The target was a nuclear transport factor 2 family protein from the Terrabacteria group.

Target sequence: MKLEVMYHCGNAPKMERVIDLTIALSKKDIDTVKTHVREDFTWKIVGENHVVKLEQLSQTLTTKPQILELIVKNALSHGKGAMCEGIMTFNNGLTYEFCNIVQFVNTAKDALIKEAHTYFIKT

Starting minibinder sequence: MYKDDLKRYRRALKLYRNLYKDMVAEGKKNGKNSPKYQQAKRFLKKLGRALRDLKKYLKKLKAAS

Modelled complex:
């Protein structure tokens, strides 16, 4: 996967966490995802009829198209929430703008992520 | 289901509102030409569109029930 991170987080650990989770999901790196999330973590891709639980993550990611390129353009955070946006190019030739939005369990630097949801917009 | 999607929408909307307040505060402190302000403005514009689309999706789900 080709990766470009255009945003400089500086001293912004929550922004780094949402970026790191986005990269791990895009690479289908389940072990890294598990280091960021709580065991009851849920992931919703808006427009799909189900919520992905952590126990279903491997199966779900296996069915997803391979991401050839990930560009992270921006990230923002506030309190327990963080989000990033950018561009994904899939191996089926399609390119999407995306937003990933996460909710942490608390405001600590090492807080686990309890939920995420993703919006896709075809470019 | 619908209840979970509504909770996610409400959390995302709360985050949007707080980020909007942060953007306004940045503009008052450092001006609207601040790189931080311009970055937040672009991101919130994109997030605002995504939340509007999610709201429409949730309305369709409720009406179909």
């Amino acid at each position: 996967m080709k990766l470009e991170v255009m945003y400089h987080c500086g001293n912004a650990p929550k922004m780094e966490r949402v970026i790191d989770l986005t990269i791990a999901l895009s690479k289908k790196d389940i072990d890294t995802v598990k280091t960021h999330v709580r065991e009851d973590f849920t992931w919703k891709i808006v427009g799909e009829n189900h919520v992905v639980k952590l126990e279903q993550l491997s199966q779900t990611l296996t069915t997803k198209p391979q991401i050839l390129e990930l560009i992270v353009k921006n990230a923002l955070s506030h309190g327990k929430g963080a989000m990033c946006e950018g561009i994904m190019t899939f191996n089926n030739g399609l390119t999407y703008e995306f937003c990933n939005i996460v909710q942490f369990v608390n405001t600590a630097k090492d807080a686990l992520i309890k939920e995420a949801h993703t919006y896709f917009i075809k470019t | 289901m619908y209840k979970d999607d509504l909770k996610r929408y409400r959390r995302a909307l709360k985050l949007y509102r707080n980020l909007y307040k942060d953007m306004v505060a940045e503009g008052k402190k450092n001006g609207k030409n601040s790189p931080k302000y311009q970055q937040a403005k672009r991101f919130l514009k994109k997030l605002g569109r995504a939340l509007r689309d999610l709201k429409k999706y949730l309305k369709k789900l409720k009406a179909a029930s």

All structures and effects described here were predicted by computer, and none was measured in an experiment.

The first candidate made the mutation Q39->F in helix 2 of the binder, where glutamine lay against target Y7 and hydrogen-bonded to the backbone of A75. Carrying it, the binder was predicted to attach less firmly. No reliable bound structure emerged, perhaps because phenylalanine cannot supply that hydrogen bond. The starting design remained the reference, the best design so far and the basis for the next candidate.

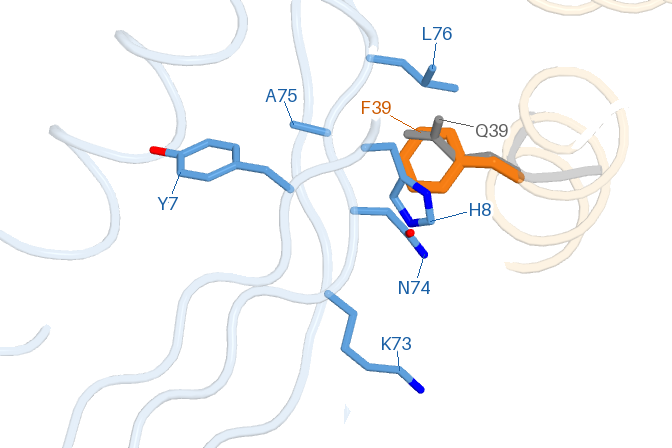
Binder Q39->F near target Y7, N74 and A75, with the old side chain gray, the new one orange and target residues blue. Only one of the repeated predictions is pictured each time, with dashes for its possible hydrogen bonds; the description keeps to bonds found in a majority of the models.

K46->H replaced a helix 2 lysine that formed salt bridges with target E85 and E97. With histidine engineered in, the binder was expected to be a looser partner. Its placement was uncertain, but a short, mostly neutral histidine would probably pair poorly with two carboxylates.

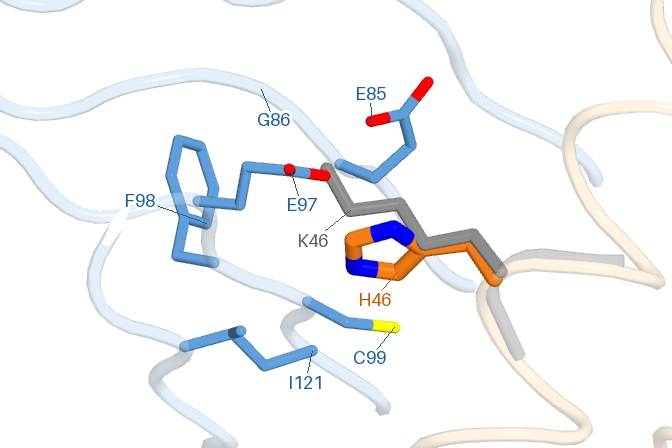
Binder K46->H beside target E85, G86 and E97.

F43->W enlarged a helix 2 side chain resting on the target's strands at N74, A75, L76, M83, C84 and E85. The computed change in binding was a decrease. The complex could not be modelled with confidence, and the double ring may have been too bulky for this patch.

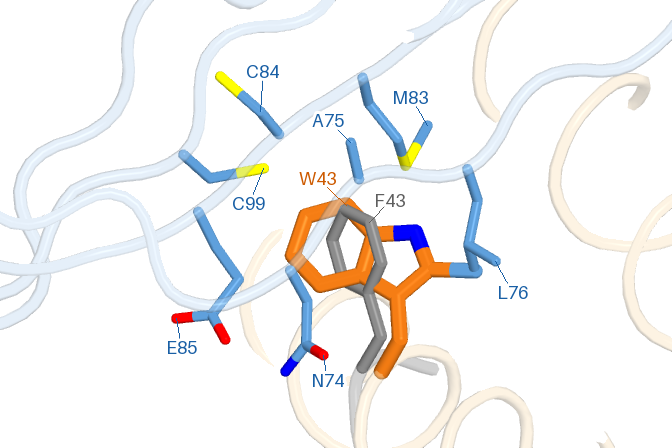
Binder F43->W with target L76, M83 and E85.

In helix 1, L15->V shortened a leucine that touched target G81 and M83. The predicted verdict was that binding worsened. No dependable arrangement was found; valine's shorter reach and weaker preference for helices could both have contributed.

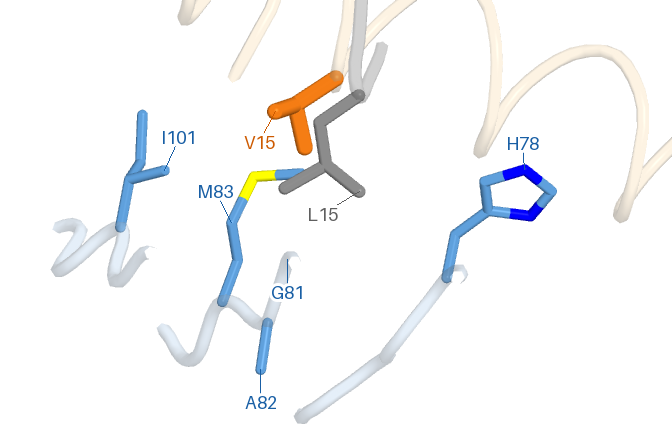
Binder L15->V near target G81, A82 and M83.

F43->M put a flexible chain in place of the ring lying over target L76, M83 and their neighbours. Modelled binding improved greatly over the reference. Methionine touched the same target residues, while binder L47 gained contact with target I101 and binder K46 left target C99. The slimmer side chain probably let the helix settle better against the sheet. This candidate became the reference.

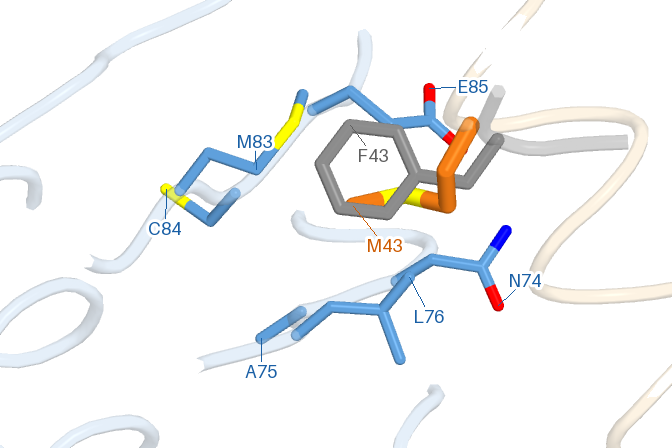
Binder F43->M against target N74, L76, M83 and E85.

M1->H + N18->S changed the binder's first residue, which touched target H50, and a helix 1 asparagine resting on target H78. The pair appeared to leave predicted affinity far lower. It gave no trustworthy structure, and the effects of the two mutations could not be separated.

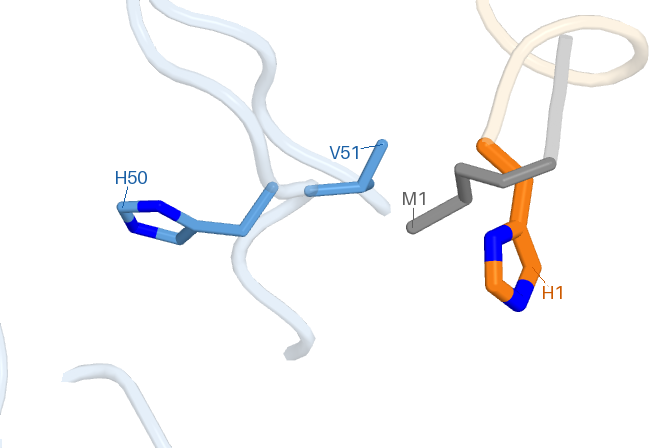
Binder M1->H near target H50 and V51, with the candidate overlaid on the earlier design's pose.

L15->T + D53->Q altered both helices. Binder L15 now lay on target G81 and A82, and binder D53 hydrogen-bonded to target Y119. Carrying both mutations, the binder was predicted to attach more firmly. T15 touched target G81 and I101 and hydrogen-bonded to Q103, while Q53 kept the bond to target Y119. Threonine resembles valine in shape, so its hydroxyl may have supplied what valine lacked, although neither mutation was tried alone. Both entered the reference.

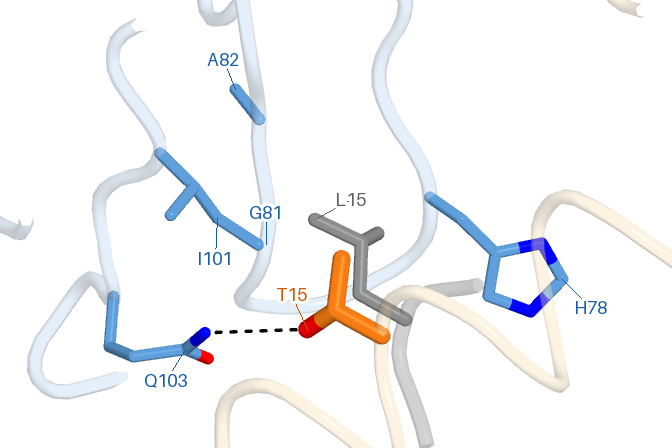
Binder L15->T among target G81, I101 and Q103.

R11->A + N18->T changed two helix 1 residues. The arginine lay along target Q103 and K114 and formed a salt bridge with E115, and the asparagine touched target H78. With these built in, the binder was expected to be a much looser partner. It had no well-defined placement. Losing the salt bridge was a plausible cause, though T18 may have contributed.

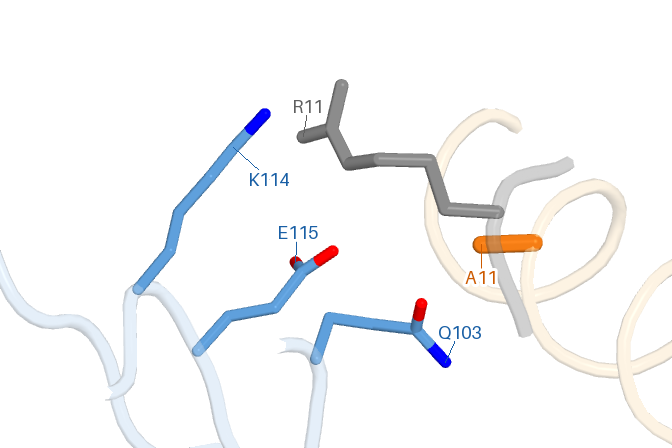
Binder R11->A beside target Q103, K114 and E115.

R11->F exchanged the same arginine, the partner of target E115, for an aromatic ring. The computed effect on binding was a decrease. Phenylalanine settled against target G81, I101 and Q103, and binder R8 lost its hydrogen bond to target T42. The new packing apparently did not repay the lost polar interactions.

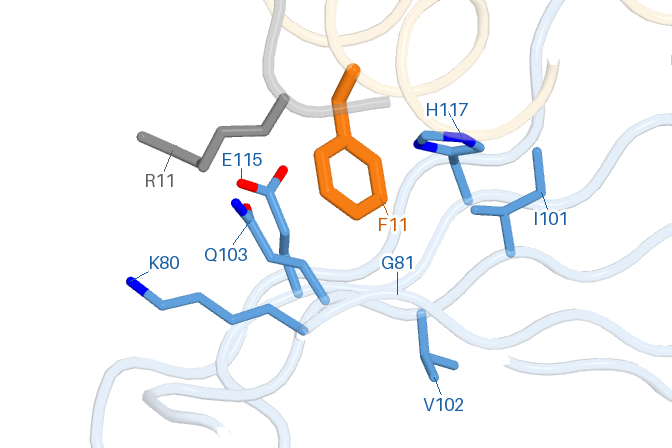
Binder R11->F with target G81, I101, Q103 and E115.

R8->K kept the charge of a helix 1 residue that hydrogen-bonded to target T42 and leaned on E115. The verdict on predicted binding was that it worsened sharply. Lysine retained those contacts, and binder R49 moved off target Y119. The contacts did not explain so large a loss.

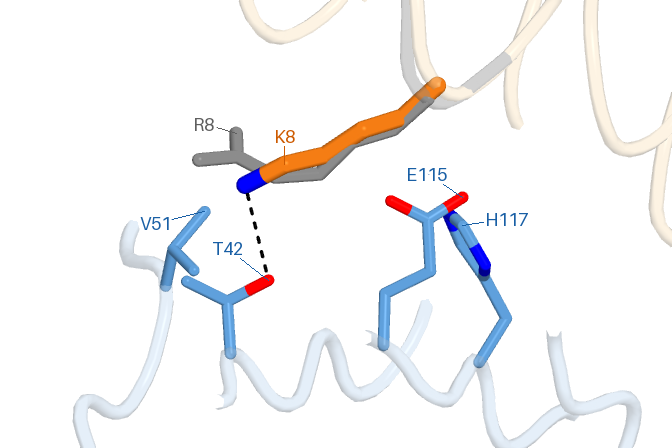
Binder R8->K near target T42 and E115.

L47->M altered a helix 2 leucine seated on target M83 and I101. Modelled binding deteriorated against the reference. Methionine reached the same partners, although binder R8 lost its bond to target T42. The more rigid leucine may have filled this hydrophobic spot at a lower cost in flexibility.

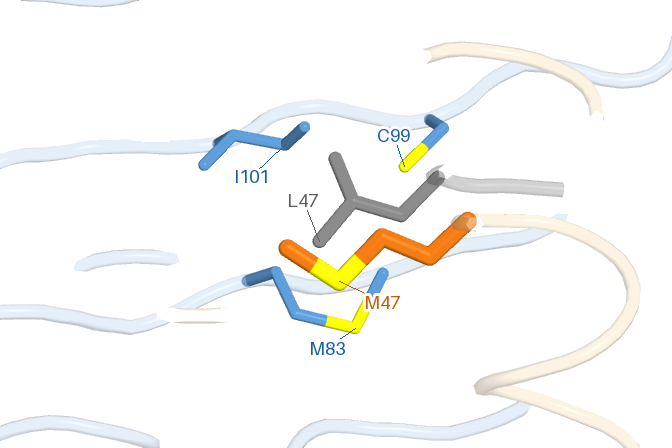
Binder L47->M over target M83, C99 and I101.

A12->L + Q39->Y enlarged a helix 1 alanine that grazed target I101, Q103 and H117, and a glutamine now resting on target N74. Together they seemed to leave computed affinity far lower. No convincing complex was obtained. Crowding at either site was possible, and an aromatic residue at binder position 39 had already fared poorly.

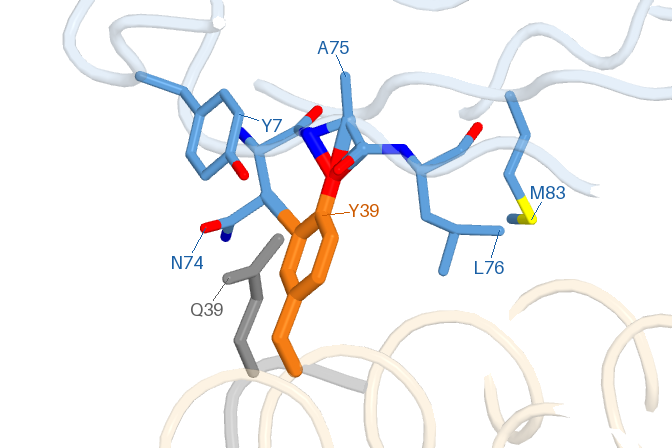
Binder Q39->Y near target Y7, N74 and L76.

L19->F placed a ring where a helix 1 leucine met target L76, S77 and M83. Carrying it, the binder was predicted to attach much less firmly. Phenylalanine kept those neighbours and added target H78, G81 and A82, while binder R11 drew away from target K114. The extra contacts may have reflected crowding rather than a better fit.

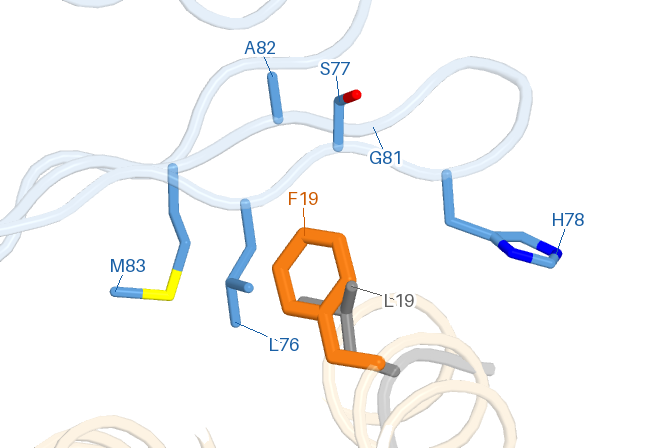
Binder L19->F among target L76, S77, H78 and M83.

R11->Q put a neutral polar residue in place of the arginine paired with target E115. So engineered, the binder was expected to make a far looser partner. Its position on the target was unresolved, and the result suggested that polarity could not substitute for arginine's charge and reach.

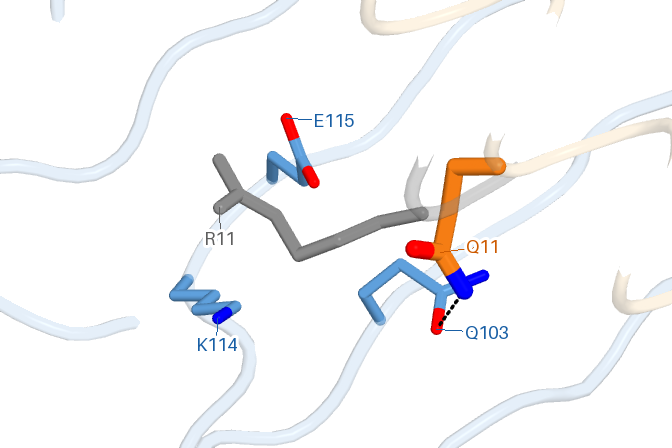
Binder R11->Q with target Q103, K114 and E115.

R11->F + A50->I removed that same salt-bridging arginine and enlarged a helix 2 alanine lying on target Y119. The computed change in binding was a large decrease. F11 touched target G81, I101, V102 and Q103, and I50 touched target C99 as well as Y119. Because R11->F alone had cost less, the bulk at position 50 probably added to the loss.

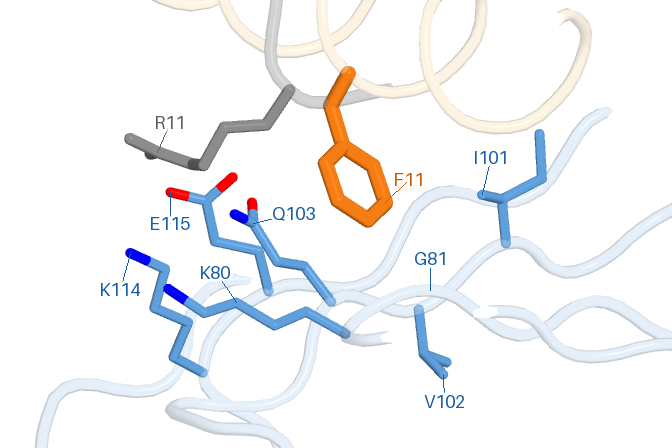
Binder R11->F near target G81, I101, V102 and Q103.

R49->K shortened a helix 2 arginine that rested on target Y119. The predicted verdict was weaker binding. Lysine only brushed the tyrosine, which suggested that arginine's length or flat end group mattered beyond its charge.

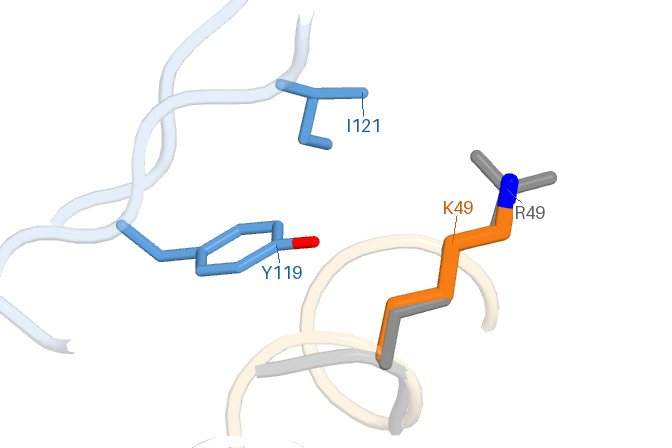
Binder R49->K beside target Y119 and I121.

M43->F restored the starting residue where methionine covered target N74 to L76 and M83 to E85. Modelled binding fell far below that of the reference. The binder shifted, leaving F43 against target C99 and pulling binder R8 away from target T42. This supported the inference that a rigid ring kept the helices from seating well.

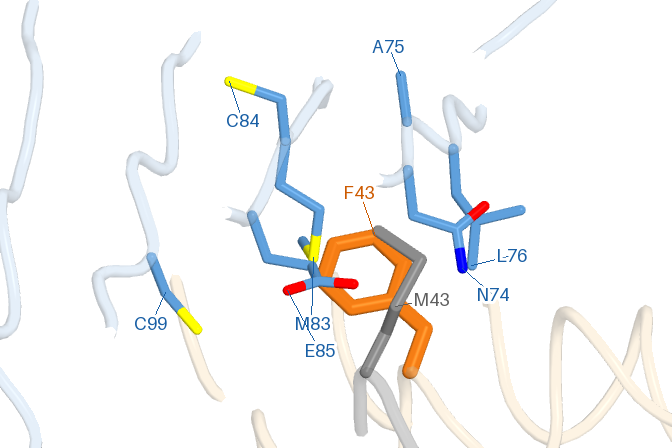
Binder M43->F with target L76, M83, E85 and C99.

R11->M + A40->V replaced the arginine facing target E115 and a helix 2 alanine in faint contact with target L76. Predicted affinity appeared to end up far lower. The candidate could not be placed reliably. Like every other replacement tried for R11, methionine lacked the positive charge, but the valine's share of the loss was unknown.

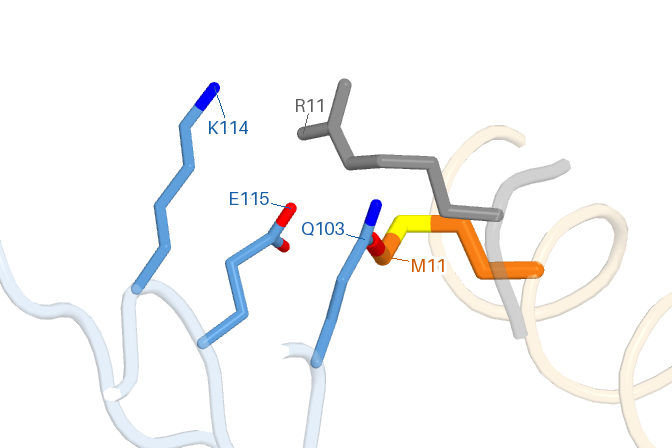
Binder R11->M near target Q103, K114 and E115.

L54->Q introduced an amide where a helix 2 leucine touched target K44 and H117. Carrying it, the binder was predicted to attach more firmly. Glutamine lay against target V46 and hydrogen-bonded to Y119, while binder D5 and R8 regained salt bridges with target K44 and E115, respectively. A side chain able both to pack and to hydrogen-bond probably suited this partly polar surface. The mutation was kept.

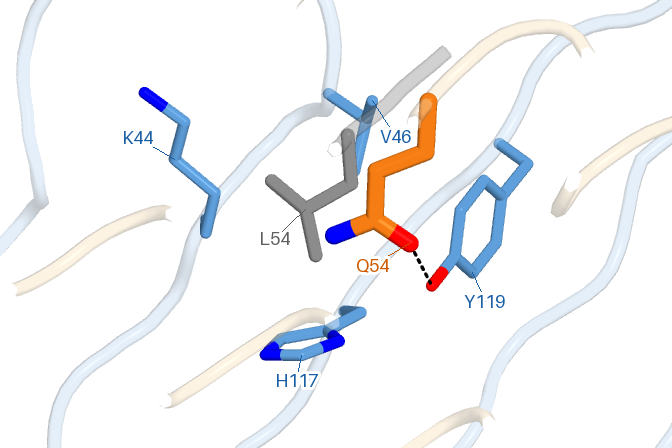
Binder L54->Q among target K44, V46, H117 and Y119.

That candidate was the best overall. It carried L15->T + F43->M + D53->Q + L54->Q and was predicted to bind far better than the starting design, through a confidently modelled interface.

Final sequence: MYKDDLKRYRRALKTYRNLYKDMVAEGKKNGKNSPKYQQAKRMLKKLGRALRQQKKYLKKLKAAS

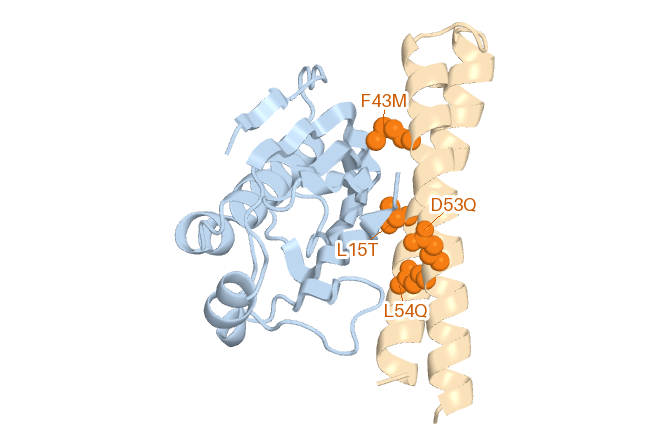
The final complex, with the target pale blue, the binder pale orange and side chains that differ from the start as orange spheres.

The predictions favored moderately sized, non-aromatic side chains over the target's hydrophobic patch of L76, M83 and I101: methionine at binder position 43 and leucines at 19 and 47. Around this core they favored long, positively charged residues, with binder R8 and R11 facing target E115 and binder K46 facing target E85 and E97. Hydrogen bonds joined binder T15 to target Q103, Q54 to target Y119 and, in the final model, Q53 to the backbone of target F120, although T15 and Q53 were only assessed together. Binder N18 and D22 met target H78, and binder D5 and Y57 met target K44, but none of these was varied alone.

The predictions disfavored aromatic rings at binder positions 19, 39 and 43, valine at 15, loss of charge at 11 or 46, lysine in place of arginine at 8 or 49, and probably added bulk at 50. Overall, they favored a core that fitted without crowding, surrounded by well-matched charges and hydrogen bonds.